Designing a nanobody against serine O-acetyltransferase

The target is serine O-acetyltransferase from Bacteroidales, an enzyme of cysteine biosynthesis, and the sequence used here may cover just one domain. The site combines short strands and loops, carrying both acidic and basic side chains, with a helix and tail at the C-terminal end.

Target sequence: MKAYWWYRYYKLGVKLGFTIGYNSLGYGVLIPHHGTIVVNGNARVGNFAVLHTCTCIAGKKEIGDYLYFSTGSQIVGNINLGDGITVASHSLVNHSEDSNLLLAGVPAVVKRLNYTKWPETDRVYNSRVQRVKTLFNRFYS

Starting nanobody (VHH): QVQLVESGGALVQPGGSLRLSCAASGFPIKYRRSRWYRQAPGKEREWVAGMWKDGDFTSYEDSVKGRFTISRDDARNTVYLQMNSLKPEDTAVYYCNVKDFNDYWGQGTQVTVSS

Co-folded model of the target and the binder:
Amino acid sequence: MKAYWWYRYYKLGVKLGFTIGYNSLGYGVLIPHHGTIVVNGNARVGNFAVLHTCTCIAGKKEIGDYLYFSTGSQIVGNINLGDGITVASHSLVNHSEDSNLLLAGVPAVVKRLNYTKWPETDRVYNSRVQRVKTLFNRFYS
Amino acid sequence: QVQLVESGGALVQPGGSLRLSCAASGFPIKYRRSRWYRQAPGKEREWVAGMWKDGDFTSYEDSVKGRFTISRDDARNTVYLQMNSLKPEDTAVYYCNVKDFNDYWGQGTQVTVSS
Repeated sequence: MKAYWWYRYYKLGVKLGFTIGYNSLGYGVLIPHHGTIVVNGNARVGNFAVLHTCTCIAGKKEIGDYLYFSTGSQIVGNINLGDGITVASHSLVNHSEDSNLLLAGVPAVVKRLNYTKWPETDRVYNSRVQRVKTLFNRFYS
Repeated sequence: QVQLVESGGALVQPGGSLRLSCAASGFPIKYRRSRWYRQAPGKEREWVAGMWKDGDFTSYEDSVKGRFTISRDDARNTVYLQMNSLKPEDTAVYYCNVKDFNDYWGQGTQVTVSS
């Protein structure tokens, strides 16, 4: 039974261009566009991540809630990232960082401190976030 | 009200073992991330161990890997930290953290490792 569903998940990933670890992503993930996305099975990404195309999270790591992971970027190494990390396009994150930061470059560096989490600036996405929280509380309280 | 209460902190000799408990009330810990942090005097709080919400994936800070084990008993709504081969540098206040869309913290339990 479990092997059957794993195989179905694998085949769907091949069809869509995803290599995303079983249970690596939290609730409320947004994938705005089709394309290749790689998330290692030993990675842990929190709730409400936005994963753009041509992105890769490689190796074992924990990443907090509200990751905004822009096109062409990579997070590599045995590192950890806090909540509210925004990674600009075409960036390579290779060291641990705290929360609420804008990271950019190759290798990425902190471009902005106290950076606003992505759903707090968009009413539609914030509404979606609140709906997911409400459903979770209804079923898992 | 939501509460996390740590217990099990004690004075132990180097090489000893200790099991910390974190009892949650007001919500189930199943489906939520569970973590342990510690803070030594004059130092910043540091992450020690974590457990993903499905209970099957755990992670550890390098200095405790192989010595500490995080576990969870969903029926007792309790998170544990089994600490083996304790060293003086493990001396700290240990905090339980449970996370969903919010962070919930306990008040801490003191662990002291000395001769």

All the complexes are computer models, and the binding outcomes drawn from them are predictions, not measurements. Residues are numbered sequentially along each chain, without an antibody numbering scheme.

At the start, the nanobody's CDR1 lies against target Phe136, Tyr140 and Ser141, and CDR2 covers target Arg44 to Asn47 and Glu62. CDR3 reaches target Phe48, the helix, Asp65 and Asp83. Each trial is made from the best design so far and compared with it.

1. The pair p.Lys53Met in CDR2 and p.Phe101Asp in CDR3 is predicted to impair binding. Binder Lys53 hydrogen-bonds to target Asn47, which methionine only grazes. Binder Phe101 rests against target Asn47, Phe48, Lys133 and Phe136, and aspartate trades most of that packing for a hydrogen bond to target Tyr66 and a salt bridge with Lys133. Binder Arg32 and Asp100 also lose contact with target Phe136. The new polar contacts may be poor compensation for a buried ring, but the two mutations cannot be separated here.

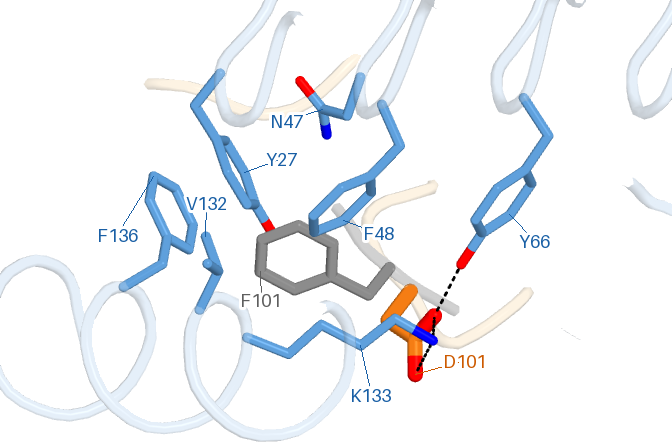
The p.Phe101Asp site, with the old side chain in gray, the new one in orange and target residues, including Phe48, Tyr66, Lys133 and Phe136, in blue. Each close-up shows one of several predicted models, with close polar atoms joined by dashes; the text goes by what most predictions agree on, which may be fewer bonds.

2. Combining p.Phe57Tyr in CDR2 with p.Lys99Ala in CDR3 is predicted to improve binding, and both are carried forward. Binder Phe57 contacts target Arg44, whereas tyrosine also lies against Asn42, Lys60 and Glu62 and hydrogen-bonds to the backbone of Asn42 and Lys61. Binder Ala99 gives up the lysine's salt bridges with target Asp65 and Asp83. The nanobody shifts, so that its Arg33 pairs with target Asp83 and its Arg35 engages target Glu62 and the Leu81 backbone. The gain plausibly comes from this new seating, though this trial alone cannot say which mutation causes it.

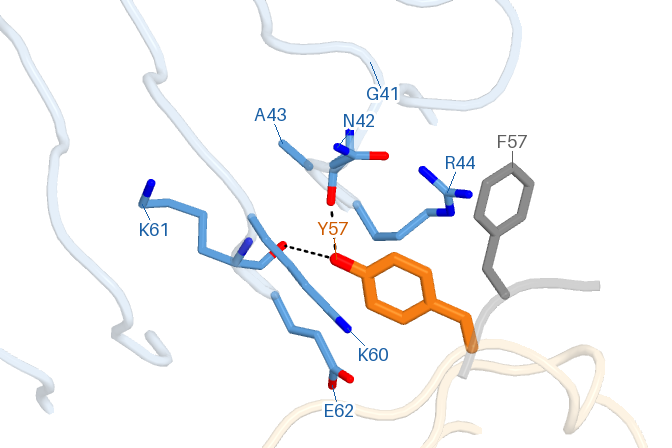
The p.Phe57Tyr site beside target Asn42, Arg44, Lys60, Lys61 and Glu62.

3. With p.Phe101Tyr, the design scores far below the best design so far. Binder Phe101 nestles among target Asn47, Phe48, Val132, Lys133 and Phe136, with its backbone hydrogen-bonded to Asp65. The tyrosine variant cannot be placed reliably on the target. Since only a hydroxyl is added, the likely reading is that this largely nonpolar pocket lacks either room or a partner for it.

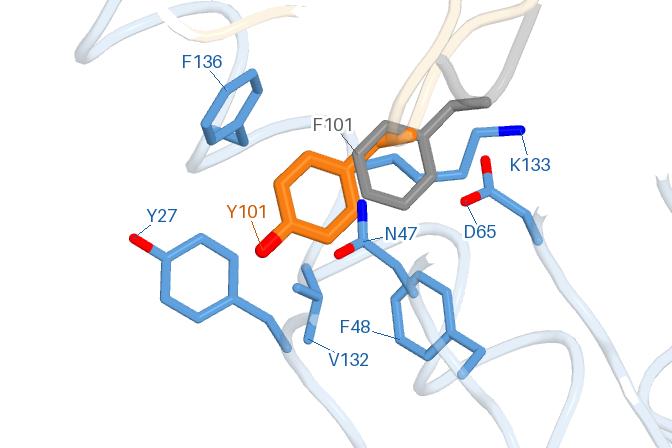
The p.Phe101Tyr site among target Asn47, Phe48, Val132, Lys133 and Phe136.

4. The CDR1 mutation p.Arg35Phe is predicted to be severely damaging. Binder Arg35 forms a salt bridge with target Glu62 and hydrogen bonds to Asn80 and the Leu81 backbone. A phenyl ring offers neither charge nor hydrogen-bond donors, which probably explains why no dependable complex emerges.

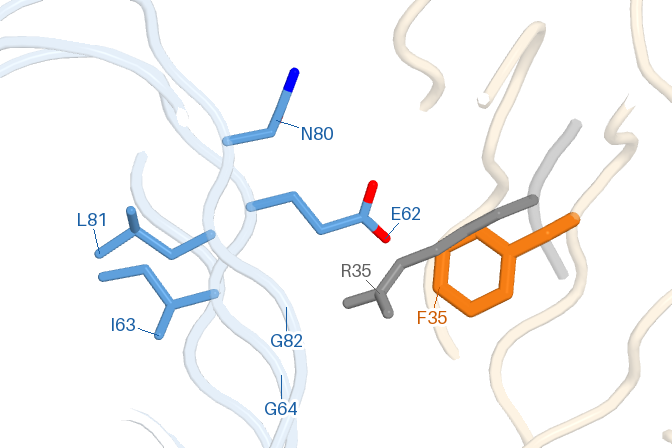
The p.Arg35Phe site with target Glu62, Asn80 and Leu81.

5. Together, p.Asp100Asn and p.Phe101Gly in CDR3 rank far worse. Binder Asp100 hydrogen-bonds to target Asn47 and touches Phe136, while sitting near the like-charged Asp65. With both mutations, the binding mode becomes uncertain. Glycine would empty the pocket that binder Phe101 fills, making it the natural suspect, but this trial isolates neither change.

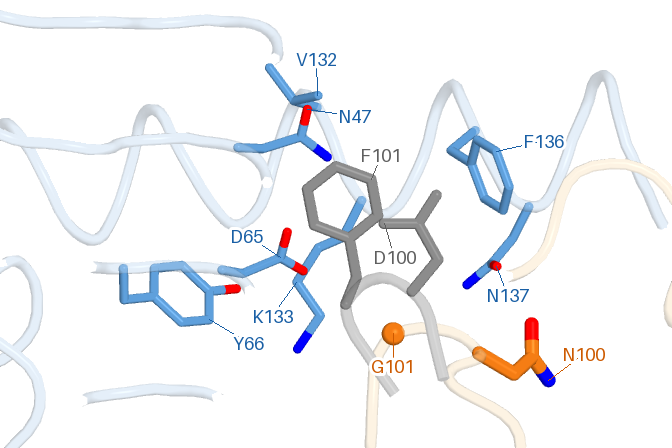
The p.Asp100Asn and p.Phe101Gly variant laid onto the earlier design's pose, near target Asn47, Asp65, Lys133 and Phe136.

6. In CDR2, p.Ser59Tyr is predicted to impair binding. Binder Ser59 hydrogen-bonds to target Glu62. Tyrosine instead reaches the target's Asn42 backbone and lies along Lys60, Lys61 and Glu62, while binder Tyr57 loses its contact with Glu62. The two rings may be competing for one surface, so the added contacts bring no benefit.

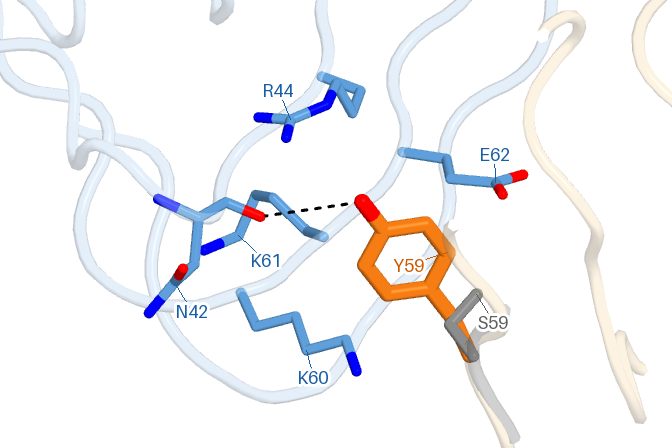
The p.Ser59Tyr site with target Asn42, Lys60, Lys61 and Glu62.

7. A design carrying p.Arg33Ala in CDR1 and p.Gly50Ser in CDR2 scores far below the best design so far. Binder Arg33 forms salt bridges with target Asp65 and Asp83, and binder Gly50 just brushes target Glu62. The variant has no trustworthy placement. Taking a positive charge away from the acidic patch could be responsible, as could crowding from the serine.

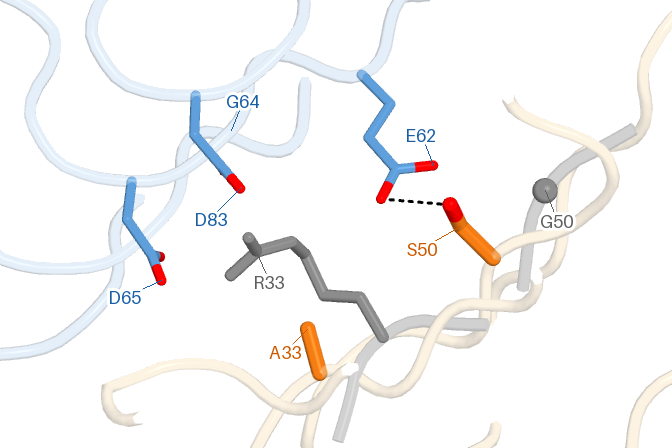
The p.Arg33Ala and p.Gly50Ser sites with target Glu62, Asp65 and Asp83.

8. The mutation p.Ser59Gly ranks worse. Glycine loses the serine's hydrogen bond to target Glu62 and makes no lasting contact of its own, and binder Tyr57 comes away from target Asn42. With tyrosine also unfavorable here, serine seems a good size to sit beside Tyr57 without disturbing it.

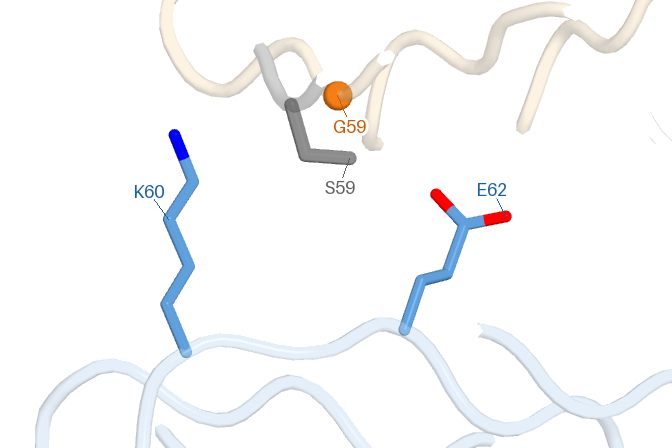
The p.Ser59Gly site near target Lys60 and Glu62.

9. Introducing p.Tyr57Pro is predicted to be damaging. Proline still touches target Arg44 and Lys60, but loses the tyrosine's packing against Asn42 and Glu62 and its hydrogen bonds to the target backbone. Binder Arg35 also lets go of target Glu62 and Leu81. Proline covers less surface and may distort the CDR2 backbone, which could spread the effect to nearby residues.

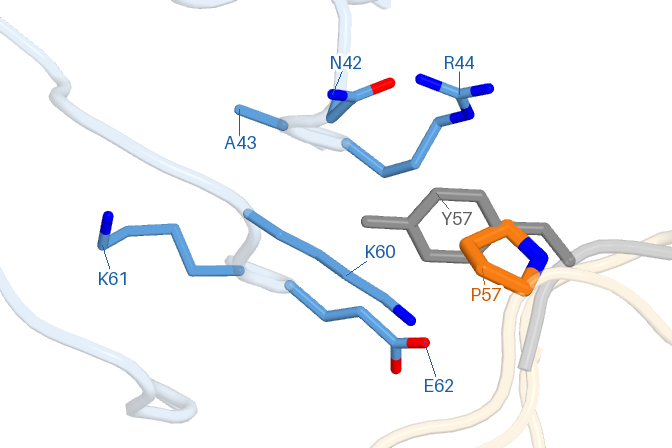
The p.Tyr57Pro site with target Asn42, Arg44, Lys60 and Glu62.

10. The CDR2 mutation p.Met51Arg is predicted to be tolerated, ranking about level, and is not kept. Methionine and arginine both make only glancing contact with target Glu62. An opposite charge nearby apparently adds nothing unless the side chain is positioned to pair with it.

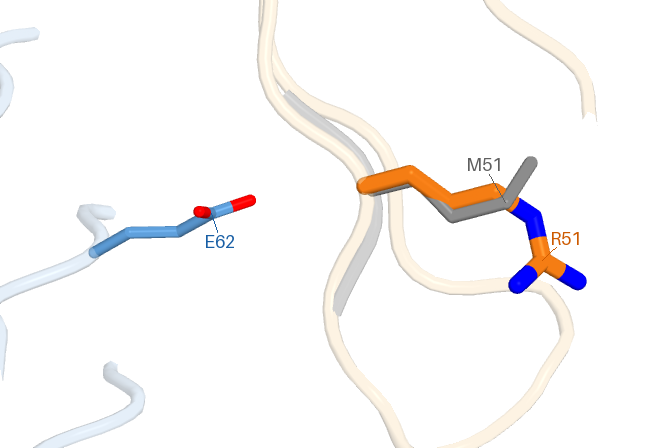
The p.Met51Arg site and target Glu62.

11. With p.Trp52Asn in CDR2, binding is predicted to be greatly impaired. Binder Trp52 spreads across target Arg44, Val45, Gly46 and Glu62, and the asparagine variant finds no well-defined position. Target Gly46 has no side chain, so it probably leaves a flat patch that suits a broad indole much better than a small amide.

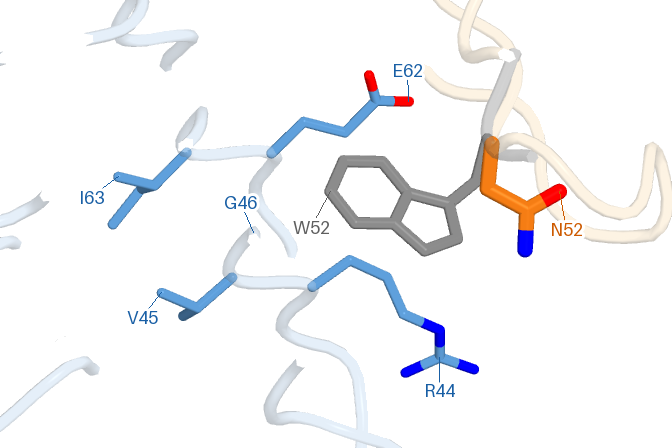
The p.Trp52Asn variant laid onto the earlier design's pose, by target Arg44, Val45, Gly46 and Glu62.

12. The reversion p.Tyr57Phe scores about the same as the best design so far, and tyrosine stays. Phenylalanine loses the hydrogen bonds to the target backbone but still covers target Asn42, Arg44 and Lys60 to Glu62, so the ring seems to matter more than the hydroxyl. This variant differs from the start only by p.Lys99Ala, which points to that mutation as the source of the gain in trial 2, even though it removes salt bridges.

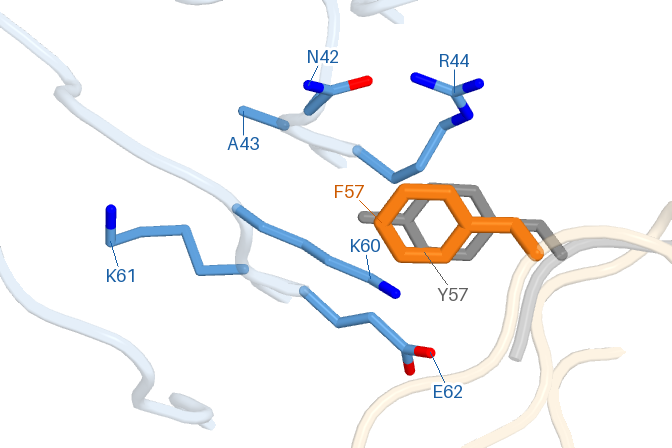
The p.Tyr57Phe site with target Asn42, Arg44, Lys60, Lys61 and Glu62.

13. In CDR1, p.Arg32Gln ranks far worse. Binder Arg32 lies against target Phe136 and hydrogen-bonds to the Tyr140 backbone, whereas glutamine yields no reliable model of the complex. Being shorter and neutral, it may be unable to cover the target's ring as the long arginine and its flat guanidinium group do.

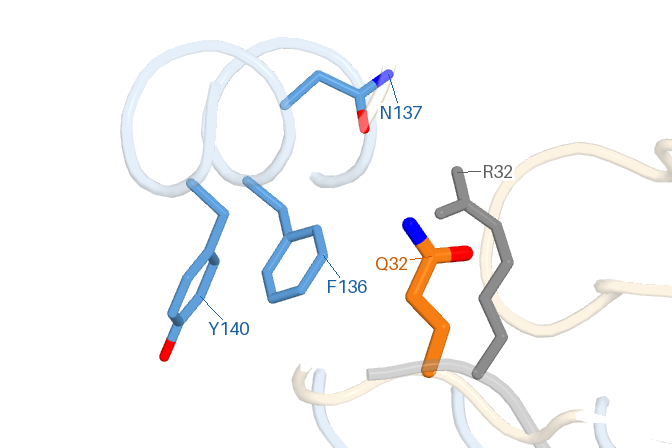
The p.Arg32Gln site with target Phe136, Asn137 and Tyr140.

14. The CDR3 mutation p.Asp103Glu is predicted to be advantageous and is carried forward. Both side chains sit near the like-charged target Asp83. Meanwhile, binder Arg32 loses its hydrogen bond to target Tyr140, and binder Arg33 loses its salt bridge with target Asp65. These contacts do not explain the gain, although a longer side chain might place its charge more freely.

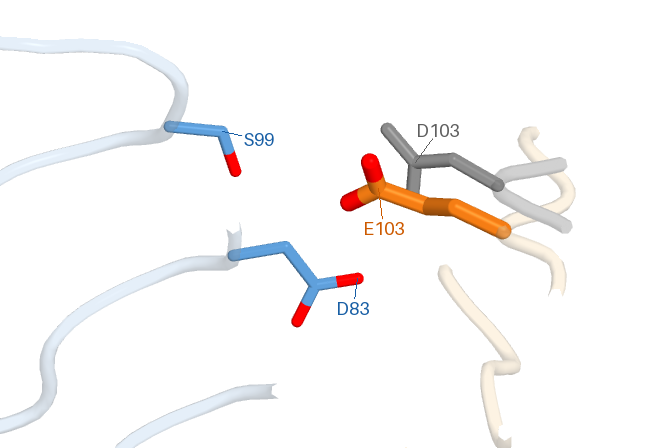
The p.Asp103Glu site near target Asp83 and Ser99.

15. Introducing p.Trp52Leu is predicted to be highly damaging. Without the tryptophan's packing over target Arg44 to Gly46 and Glu62, the nanobody again has no convincing placement. Leucine and asparagine both fare badly, suggesting that this position needs a large, flat surface and that hydrophobicity alone is insufficient.

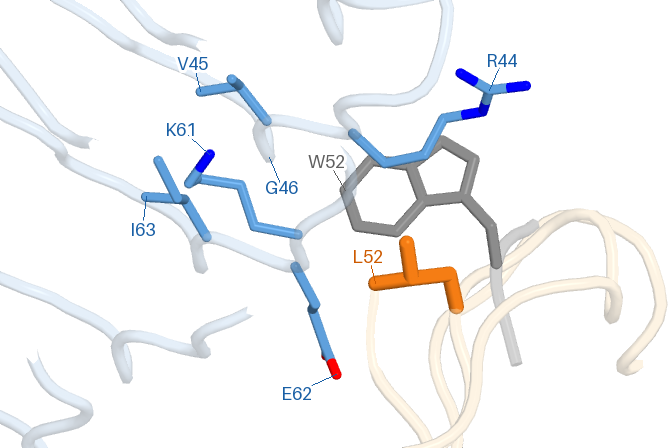
The p.Trp52Leu site with target Arg44, Val45, Gly46 and Glu62.

16. The p.Arg32Tyr variant scores below the best design so far. Tyrosine keeps the arginine's contact with target Phe136, but binder Phe101 loses its contact with target Lys133. The setback is milder than with glutamine, albeit in a slightly different background, so a large planar group may partly stand in for arginine.

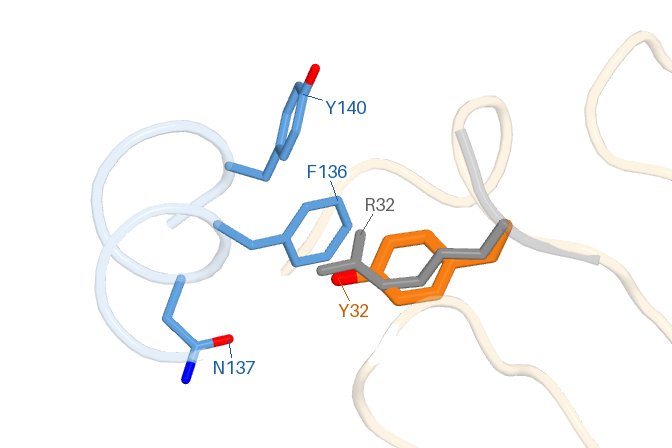
The p.Arg32Tyr site beside target Phe136, Asn137 and Tyr140.

17. On its own, p.Asp100Asn is predicted to improve binding, and it is kept. Asparagine preserves the hydrogen bond to target Asn47 and the contact with Phe136 while removing a negative charge next to target Asp65. Relief of that repulsion is the likely benefit, and it appears to outweigh the loss of binder Ser59's hydrogen bond to target Glu62. This also supports p.Phe101Gly as the harmful mutation in trial 5.

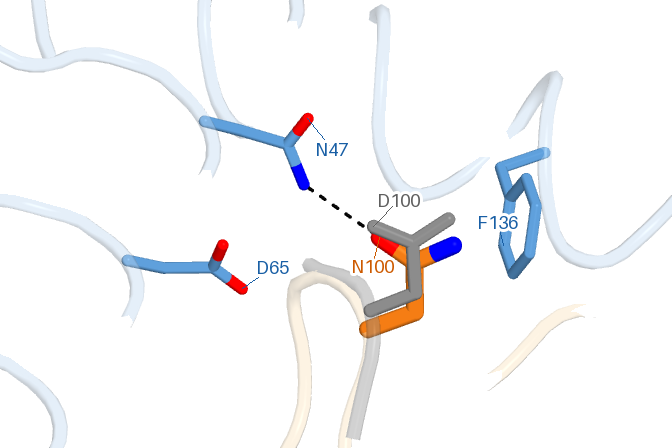
The p.Asp100Asn site with target Asn47, Asp65 and Phe136.

18. The CDR2 pair p.Lys53Tyr and p.Tyr57Ser ranks far worse. Binder position 53 switches its hydrogen bond from target Asn47 to Asp65. Binder Ser57 only skims target Lys60 and Glu62, giving up the ring's broad contact, although the backbone of binder Trp52 gains a hydrogen bond to Glu62. A cost for losing the ring would agree with the proline result, but the change at position 53 may contribute too.

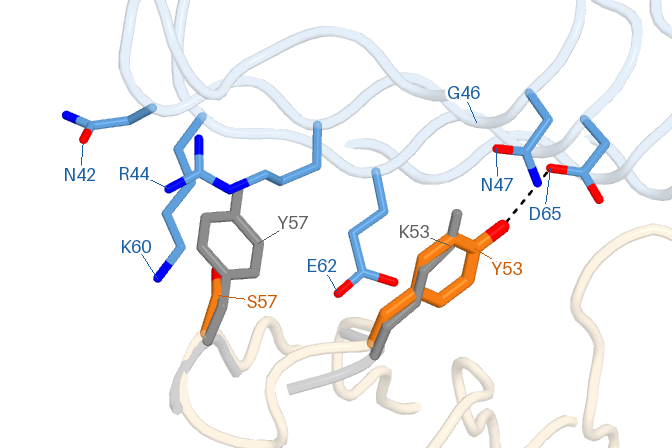
The p.Lys53Tyr and p.Tyr57Ser sites with target Arg44, Asn47, Lys60, Glu62 and Asp65.

The best design overall comes from trial 17 and carries p.Phe57Tyr, p.Lys99Ala, p.Asp100Asn and p.Asp103Glu. It ranks far better than the start, and its interface is modelled with confidence.

Final sequence: QVQLVESGGALVQPGGSLRLSCAASGFPIKYRRSRWYRQAPGKEREWVAGMWKDGDYTSYEDSVKGRFTISRDDARNTVYLQMNSLKPEDTAVYYCNVANFNEYWGQGTQVTVSS

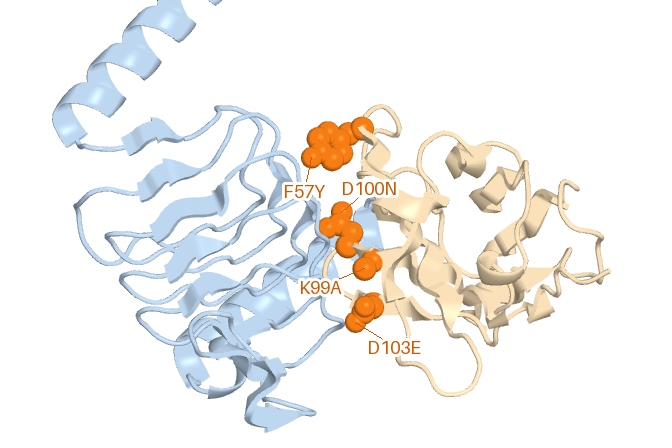
The whole final complex, with the target in pale blue, the binder in pale orange and the side chains that differ from the start as orange spheres.

Against this target, the predictions favor aromatic anchors on the binder. Trp52 covers target Arg44 to Gly46, Phe101 fills the pocket between target Phe48 and the helix, and either tyrosine or phenylalanine at position 57 lies over target Arg44 and Lys60. They also favor binder arginines at position 32 against target Phe136, at 35 against Glu62 and probably at 33 against Asp83, though that one is tested only in a pair. Binder framework residues extend the final interface, with Arg45 meeting target Asp98 and Trp47 resting on target Ile79 and Asn80, but their importance is untested.

Around target Asp65 and Asp83, the predictions prefer a binder with alanine over lysine at 99, neutral asparagine at 100 and glutamate at 103, which hydrogen-bonds to target Ser99 in the final model. Charge matching alone is therefore an incomplete guide. The changes they disfavor are shrinking the aromatic anchors, adding a hydroxyl or charge at 101, replacing the CDR1 arginines, and swapping the small Ser59 for glycine or a bulky ring.